# Substitutions at a nanobody interface with Saprospira adenylate kinase

Target, adenylate kinase from Saprospira: MNFKSMKTLLLLEPPYAVYSLEVEELALQEDYYYLSLSDLFMQEAGSKSALGQSLGELDAKDRYKQLMQSKLRKLPRNIKAGWLLDPDCISSLEEAQALKELLEELNHPLDAIIIGQATAENLLAEVPDYEDKETAAEEIKDYFVKLLPGILQIFPEVPQLELSEQDDWKALHKQIRKLLRGTTQEN

Starting nanobody, numbered sequentially along the chain: QVQLVESGGGLVQAGGSLRLSCAASGFTGRVWRMEWYRQAPGKEREGLAGIYVRGHGTRYADSVKGRFTISRDNAKNTVYLQMNSLKPEDTAVYYCNVKTRYVGEPSEDYWGQGTQVTVSA

Predicted complex (target, then binder):
């Protein structure tokens, strides 16, 4: 008899970080559904569905909720290791609150938030020459000072797991697999 | 083997439009950013626009903001540059650039061979 339950994980990372690329690959290998809001939007905007045809007329909160709800209702339960939500699933505190309400409605609350750590120095090094570095620095600062703490206040009971900067990708992959398997196996 | 194949260049009259594309394949690292650059004769190469694969949107140089739009195909490593309201000063060789990265390592750059855009008065 299998008593294992499906997990719901959220990845957060600062602007210019690239944890999501490696996490997506490993989550798929570990039998998770990987969810990206930008992918959902592009898929629906190009479709003939009622939602795809109405996206431009909805306000931002309703568009977010309908896109996320449309996908999350279709995902099978108890077949995969879980759901892993890409950092683009939350770009604002309004979206964080909407996601909380939706996951509660679906009776599939977050089991953990995975936080990708990076220094501002490493993030700024990735800002392209044609961008204003002061604007990029302010975006990075706003993430650490406002967005991340605000999201964590919206989900105060959800365990926080950290991905730390690593010397090489093999060490990063080992860290990610441990989190994905540990979260699944703890039950 | 990394391959970047640009297309869509050509001759166009001022005020016209062109759409460039760049198909990218063969990377061993993870693609995280795709960009367009150009170089006119006797000038330095300049960055024009970039798009991130995940979650960070698009960025533009001031010289092309409002006239050029970068986009990508989510299912492919293909990037596009829609160029509107073209001016003779937009005449240049346009280059695709793809950046790959592992966390904790510097980005690596890959360049296409370029496609000529010529805007006549």
């Amino acid at each position: 008899m299998n008593f294992k339950s499906m997990k719901t994980l959220l990845l957060l990372e600062p602007p210019y970080a690239v944890y999501s690329l490696e996490v997506e690959e490993l989550a798929l290998q570990e039998d998770y559904y990987y969810l990206s809001l930008s992918d959902l939007f592009m898929q629906e905007a190009g479709s003939k569905s009622a939602l795809g045809q109405s996206l431009g007329e909805l306000d931002a909160k309703d568009r977010y909720k309908q896109l996320m709800q449309s996908k999350l209702r279709k995902l099978p339960r108890n077949i995969k290791a879980g759901w892993l939500l890409d950092p683009d699933c939350i770009s604002s505190l309004e979206e964080a609150q909407a996601l909380k309400e939706l996951l509660e409605e679906l009776n599939h609350p977050l089991d953990a938030i995975i936080i990708g750590q990076a220094t501002a120095e490493n993030l700024l090094a990735e800002v392209p020459d044609y961008e204003d570095k002061e604007t990029a620095a302010e975006e990075i600062k706003d993430y650490f000072v406002k967005l991340l703490p605000g999201i964590l206040q919206i989900f105060p009971e959800v365990p926080q797991l950290e991905l730390s900067e690593q010397d090489d990708w093999k060490a990063l992959h080992k860290q990610i697999r441990k989190l994905l398997r540990g979260t699944t196996q703890e039950n | 083997q990394v391959q970047l194949v640009e297309s869509g260049g050509g001759l166009v009259q001022a005020g016209g439009s062109l759409r460039l594309s760049c198909a990218a394949s063969g990377f061993t690292g993870r693609v995280w950013r795709m960009e367009w650059y150009r170089q006119a004769p006797g000038k330095e190469r300049e960055g024009l626009a970039g798009i991130y694969v995940r979650g960070h949107g698009t960025r533009y140089a001031d010289s092309v903001k409002g006239r050029f739009t970068i986009s990508r195909d989510n299912a492919k490593n293909t990037v596009y540059l829609q160029m509107n309201s073209l001016k003779p000063e937009d005449t240049a060789v346009y280059y695709c650039n793809v950046k790959t990265r592992y966390v904790g390592e510097p980005s690596e750059d890959y360049w296409g061979q370029g496609t000529q855009v010529t805007v006549s008065a």

All structures here are computed, and every effect on binding is a prediction drawn from them rather than a measurement.

## CDR2, CDR3 and the adjoining framework

Trial 1 makes G50Y in CDR2, where the glycine backbone hydrogen-bonds to target Tyr130. The predicted effect on binding, judged against the starting design, is a large reduction. The variant cannot be placed reliably on the target, perhaps because a ring crowds out Tyr130, and Gly50 stays.

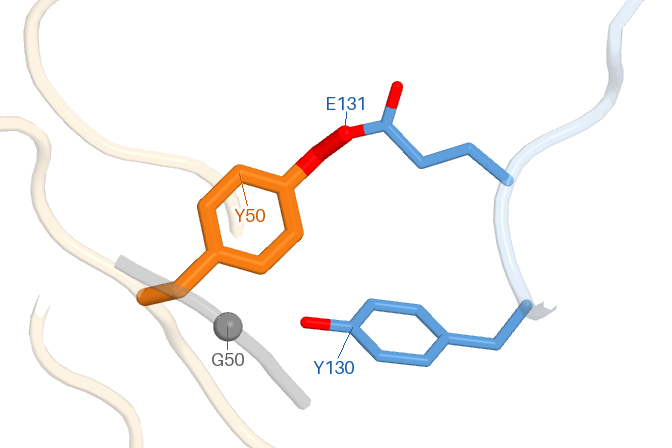
G50Y near target Tyr130 and Glu131, with the old residue gray, the new one orange and target residues blue. The close-ups each come from a single predicted structure, whose polar contacts are dashed; the text goes by what most predictions agree on, which may be fewer bonds.

Trial 2 combines Y102R and V103P in CDR3, where Tyr102 rests against target Trp169 and Val103 against target Val18 and Leu172. With the starting design as the baseline, the pair lowers predicted affinity and is dropped. No dependable complex emerges; lost nonpolar packing or a proline-constrained backbone could be responsible.

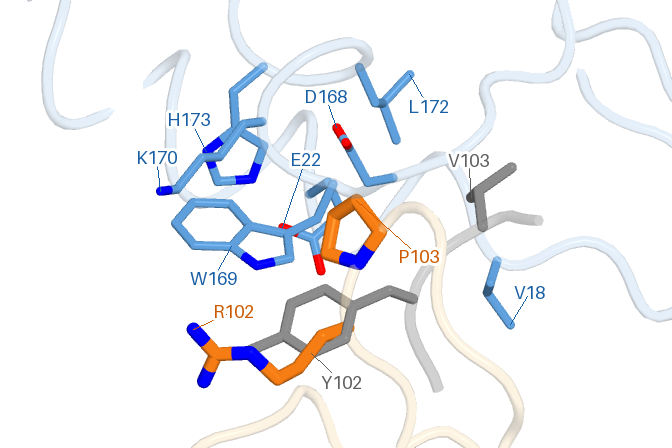
Y102R and V103P overlaid on the earlier pose, near target Val18, Trp169 and Leu172.

Trial 3 pairs framework G47W with R54N in CDR2. Gly47 grazes target Tyr130, while Arg54 forms salt bridges with target Glu24, Asp39 and Asp86. The computed binding call is a loss, and neither is kept. The new contacts are uncertain, but asparagine cannot balance those acids, and tryptophan may add unwelcome bulk.

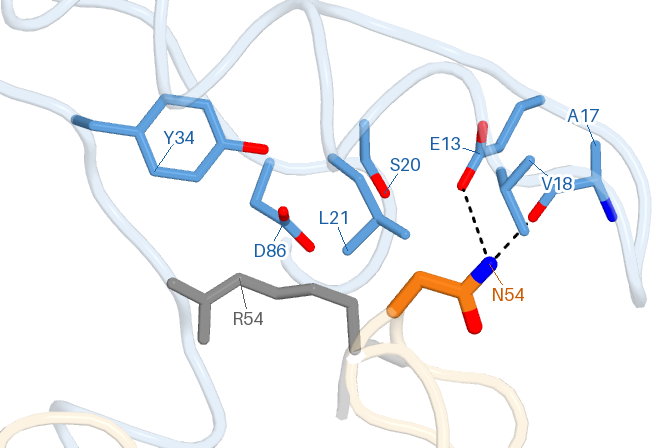
R54N with target Ser20, Leu21, Tyr34 and Asp86.

Trial 4 joins framework A49W to Y102I. Ala49 lies at the edge of target Tyr130, and Tyr102 meets target Trp169. The predicted effect on binding is a large reduction, so both are discarded. The binding geometry is unresolved, leaving framework crowding and loss of the CDR3 ring as possible causes.

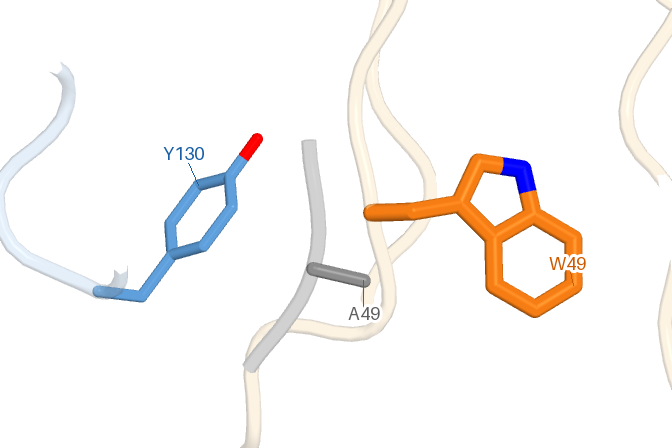
A49W with target Tyr130.

## Loops facing the target helix around Leu21

Trial 5 makes R30G in CDR1, removing a salt bridge to target Glu25. The substitution keeps predicted affinity near baseline and is not adopted. Gly30 only brushes target Leu21, suggesting that the salt bridge brings little net benefit.

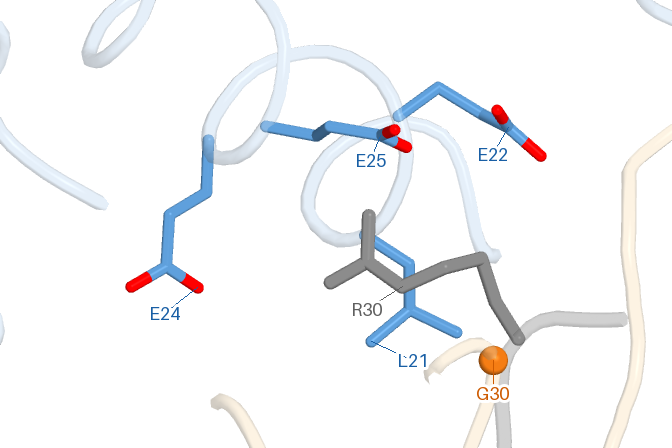
R30G with target Leu21, Glu22, Glu24 and Glu25.

Trial 6 introduces V103L, lengthening a side chain that contacts target Val18 and Leu172. The computed binding call is no change, and valine stays. Leu103 keeps target Leu172 but trades Val18 for Glu22, while binder Arg101 also loses Val18. The extra carbon appears to redistribute packing without improving it.

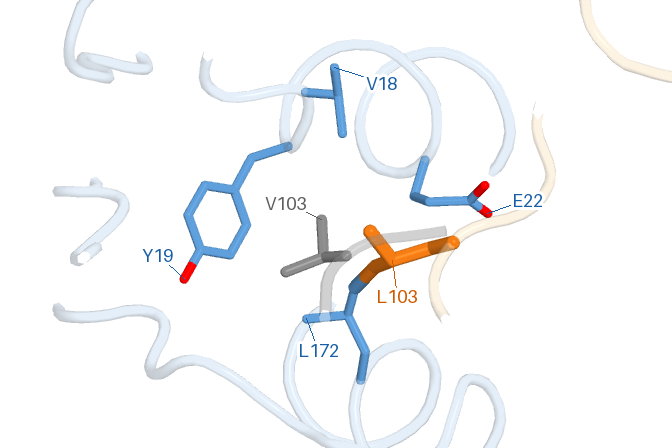
V103L with target Val18, Tyr19, Glu22 and Leu172.

Trial 7, R30E, reverses the charge of the arginine paired with target Glu25. The predicted effect on binding is a large reduction, and the variant, which has no reliable pose, is set aside. Since glycine is tolerated here, repulsion from target Glu22, Glu24 and Glu25 is a likelier cause than the missing salt bridge.

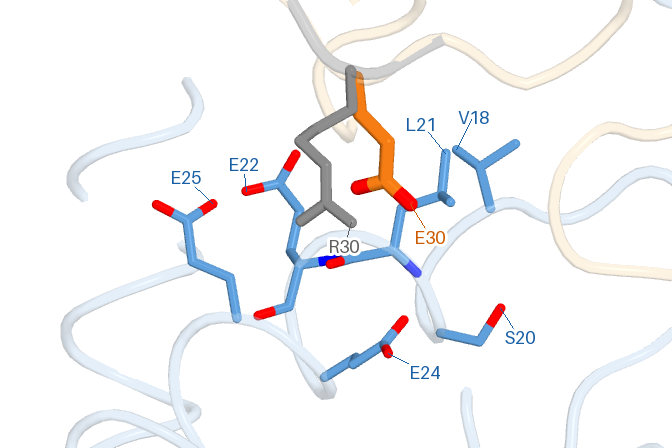
R30E overlaid on the earlier pose, near target Glu22, Glu24 and Glu25.

## The surface around target Tyr130

Trial 8 makes A49G, trimming a framework residue in marginal contact with target Tyr130. With the starting design as the baseline, it raises predicted affinity and gives the best design so far. Gly49 remains peripheral, while binder His56 gains packing against target Tyr16. Local contacts do not explain the gain, though removing the methyl group may let CDR2 settle differently.

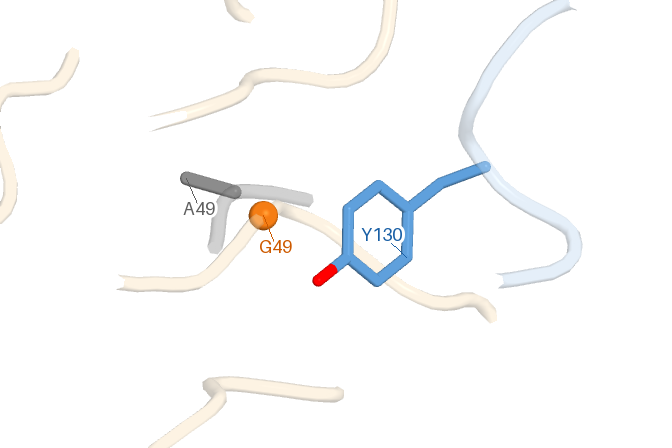
A49G with target Tyr130.

Trial 9 adds G47L and R101I to this design. Gly47 skims target Tyr130, and Arg101 of CDR3 lies against target Val18. The computed binding call is a large loss, and both are dropped. No trustworthy pose results; leucine may crowd Tyr130, or isoleucine may lack the reach and charge suited to nearby target Glu126.

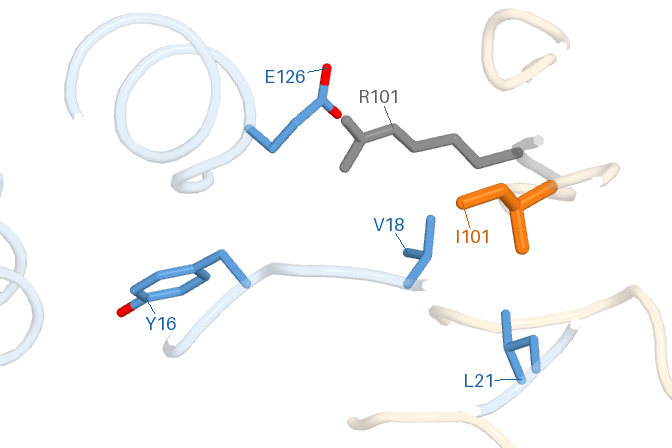
R101I overlaid on the earlier pose, near target Tyr16, Val18 and Glu126.

Trial 10 combines G50D and Y52V in CDR2. The Gly50 backbone bonds to target Tyr130, while Tyr52 contacts target Tyr16 and hydrogen-bonds to Glu131. Judged against the best design so far, the predicted effect is a large reduction in binding, and the pair is rejected. The complex is poorly defined. Aspartate could crowd the site or repel Glu131, and valine offers neither ring nor hydroxyl.

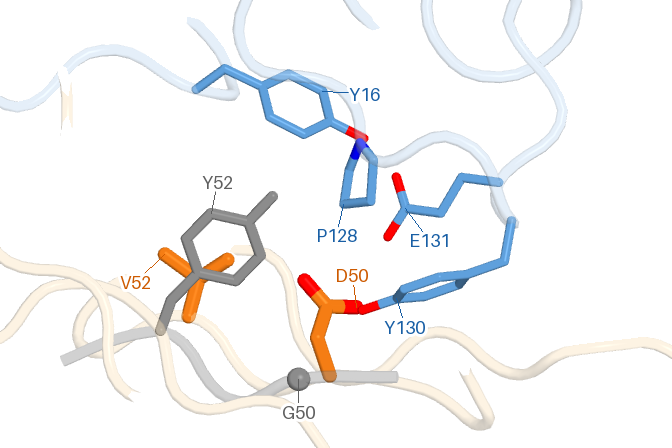
G50D and Y52V with target Tyr16, Pro128, Tyr130 and Glu131.

## The loops around target Glu22, Glu126 and Trp169

Trial 11 makes R30M. Arg30 at this stage touches target Leu21, hydrogen-bonds to its backbone and pairs with Glu25. The substitution raises predicted affinity and is carried forward. Met30 lies along target Glu22 and Glu25. A flexible, neutral chain plausibly covers their methylene groups, supplying packing that glycine lacks without the repulsion expected of glutamate.

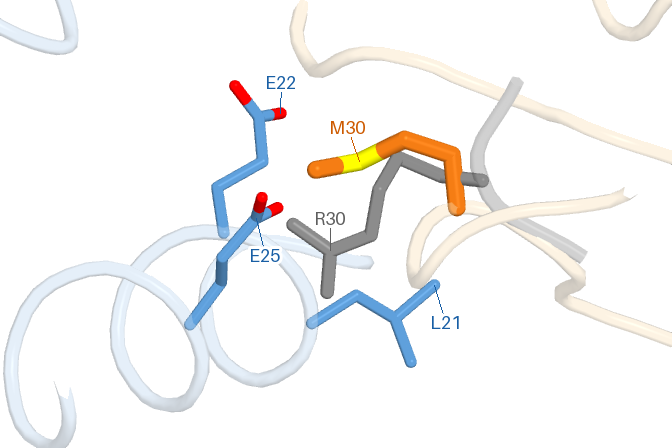
R30M with target Leu21, Glu22 and Glu25.

Trial 12 pairs R101K with Y102F. Arg101 contacts target Val18 and Glu126 and bonds to the Tyr16 backbone; Tyr102 meets target Glu22 and Trp169. The computed binding call is a gain, and both are retained. The new residues preserve the packing, and Lys101 exchanges the backbone bond for a salt bridge to Glu126. Binder Arg54 gains a hydrogen bond to target Ser36, and binder Glu105 now rests on Trp169 and bonds to its backbone. Better charge pairing or a resettled loop may contribute, but neither substitution can be credited alone.

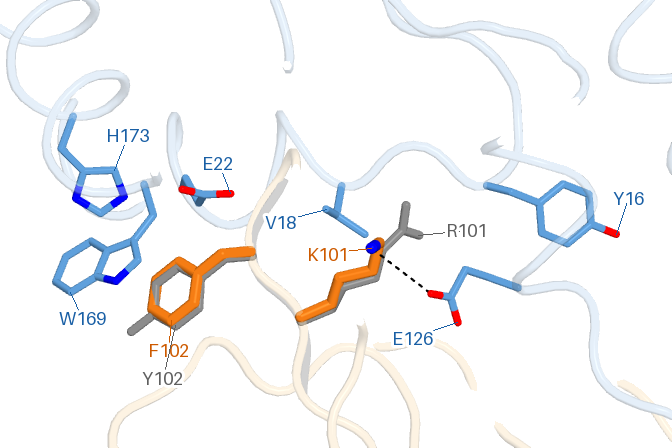
R101K and Y102F with target Val18, Glu22, Glu126 and Trp169.

Trial 13 introduces S107Y in CDR3, where serine hydrogen-bonds to target Glu126. The predicted effect on binding is a large reduction, so serine stays. Tyr107 scarcely contacts Glu126, and binder His56 loses its bond to the target Tyr16 backbone. Tyrosine probably holds its hydroxyl too far out to replace serine's.

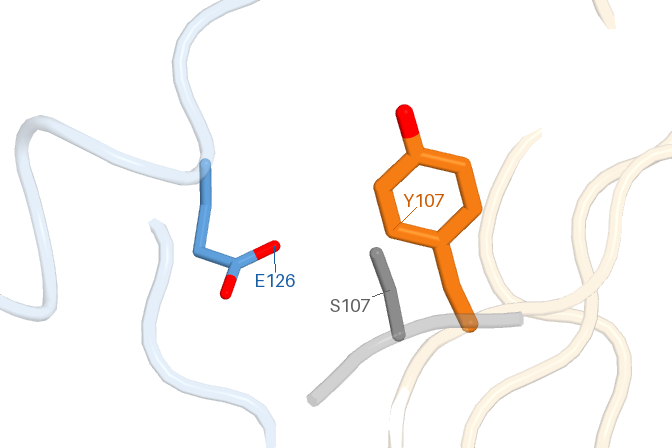
S107Y with target Glu126.

Trial 14 combines V103S and G104Y. Val103 now nestles among target Val18, Tyr19, Glu22, Glu165 and Leu172, while Gly104 grazes Glu165. The pair sharply lowers predicted affinity and is discarded. Ser103 keeps only valine's backbone hydrogen bond to Glu22, Tyr104 reaches target Trp169, and binder Met30 loses its glutamate contacts. Vacating the valine site is plausibly costly, although the added ring may also interfere.

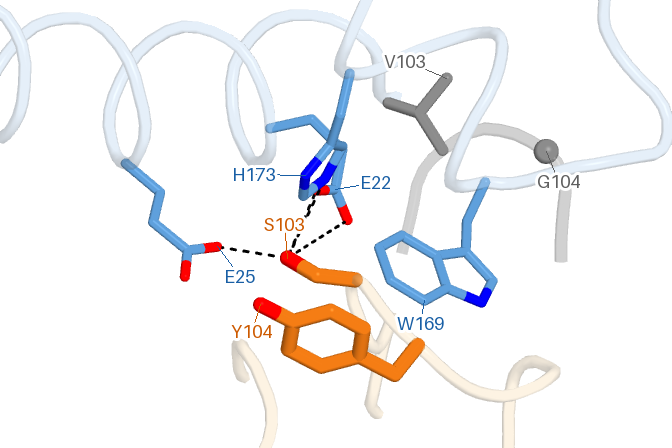
V103S and G104Y near target Glu22 and Trp169, with the old binder overlaid on the new pose.

Trial 15 couples G104Y with V53I in CDR2. Val53 contacts target Leu21, and Gly104 lightly touches target Glu165. The computed binding call is a large loss, and neither is kept. Ile53 leaves Leu21 and only brushes target Ser38, binder Arg54 also loses Leu21, and Tyr104 meets target Glu165 and Gln166. The two trials sharing G104Y suggest that the loop prefers glycine, though neither isolates it.

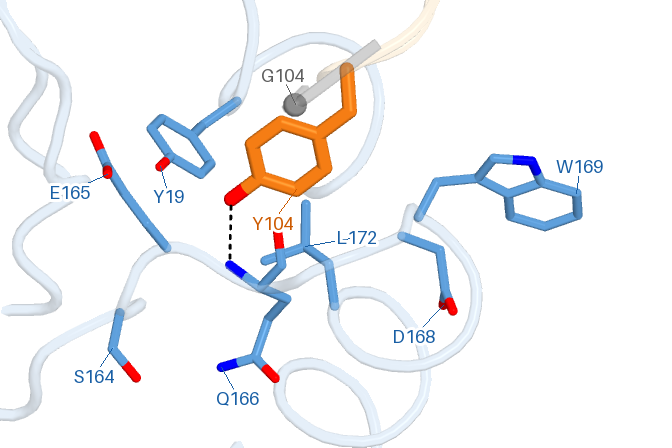
G104Y with target Glu165, Gln166 and Trp169.

Trial 16 makes G49T and F102N. Gly49 borders target Tyr130, and Phe102 lies against target Glu22 and Trp169. The predicted effect on binding is a large reduction, and both are dropped. Thr49 remains marginal, Asn102 keeps only Glu22, and binder Glu105 loses its bond to Trp169. Lost aromatic packing is a plausible cause, as is renewed bulk at position 49.

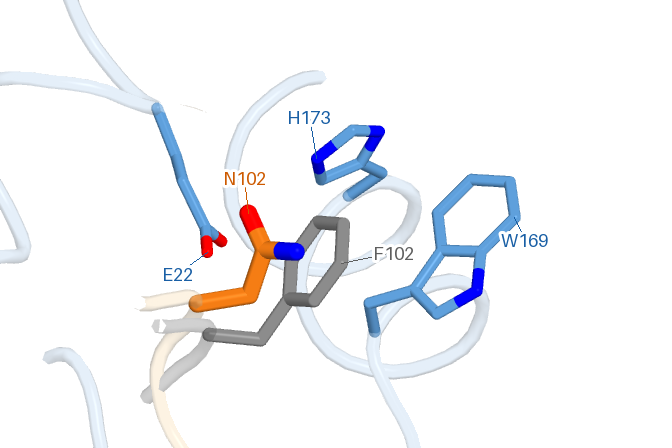
F102N with target Glu22, Trp169 and His173.

Trial 17 pairs M30W with E105D. Met30 spans target Leu21, Glu22 and Glu25, while Glu105 contacts target Trp169 and bonds to its backbone. Relative to the best design so far, the pair greatly lowers predicted affinity and is rejected. Trp30 keeps the same partners, but Asp105 merely skims target Asp167, and binder Val53 and Arg54 lose Leu21. Aspartate may be too short to reach Trp169, and tryptophan may displace neighboring residues.

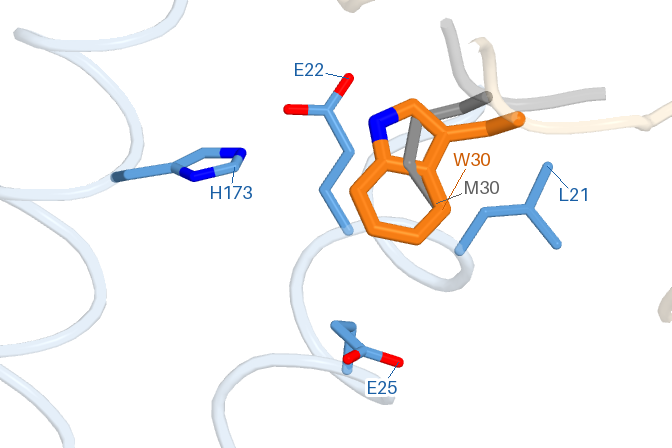
M30W with target Leu21, Glu22, Glu25 and His173.

Trial 18 combines V31A in CDR1 with P106K in CDR3, at residues that only graze target Leu21 and Glu126, respectively. The computed binding call is a large loss, and neither is adopted. Neither new residue holds a steady target contact. Binder Met30 loses target Glu25, binder Trp32 loses Glu126, and binder Tyr52 loses its bond to target Glu131. The replaced residues' own contacts explain little, so one or both may support loop shape.

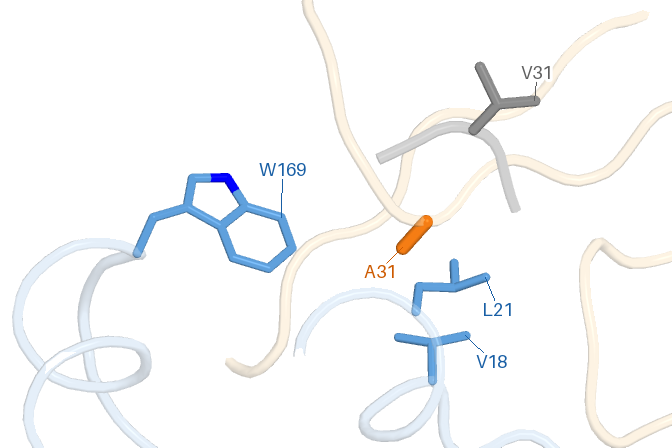
V31A with target Val18, Leu21 and Trp169.

## The whole interface

The best design overall carries R30M, A49G, R101K and Y102F. Its interface is modelled with confidence, and its predicted binding is far better than that of the starting nanobody.

Final sequence: QVQLVESGGGLVQAGGSLRLSCAASGFTGMVWRMEWYRQAPGKEREGLGGIYVRGHGTRYADSVKGRFTISRDNAKNTVYLQMNSLKPEDTAVYYCNVKTKFVGEPSEDYWGQGTQVTVSA

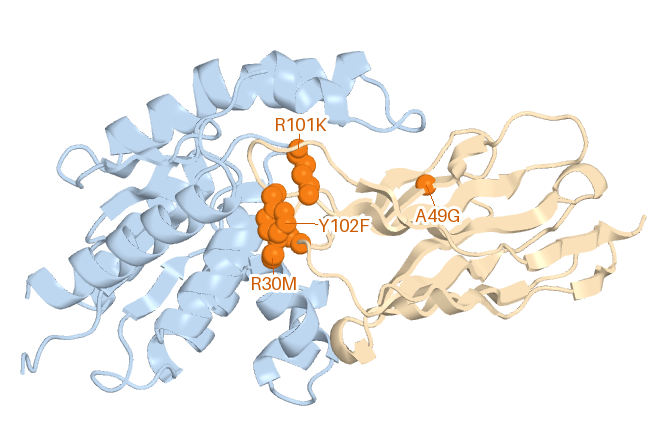
The final complex, with the target pale blue, the binder pale orange and side chains that differ from the start as orange spheres.

The predictions favor a binder that combines nonpolar packing with well-placed positive charge on this acidic surface. Flexible, neutral Met30, aromatic Trp32 and compact Val53 and Val103 cover the target helix from Val18 to Glu25, while an aromatic ring at binder position 102 meets target Trp169. Binder Arg54 pairs with target Glu24 and Asp39, Arg59 with target Glu131, and Lys101 with target Glu126. Hydrogen bonds appear to suit a long Glu105 and a short Ser107, and binder Glu35, Gly50 and Tyr52 engage target Tyr130 and Glu131. The roles of Trp32, Glu35 and Arg59 rest on modelled contacts alone.

The predictions also favor glycine at binder positions 49 and 50, and disfavor an acid at 30 or a bulky ring at 50 or 107. Paired substitutions argue more tentatively against enlarging Gly47 or Gly104, removing the rings at 52 and 102 or the charges at 54 and 101, making 103 polar, and disturbing Val31 or Pro106.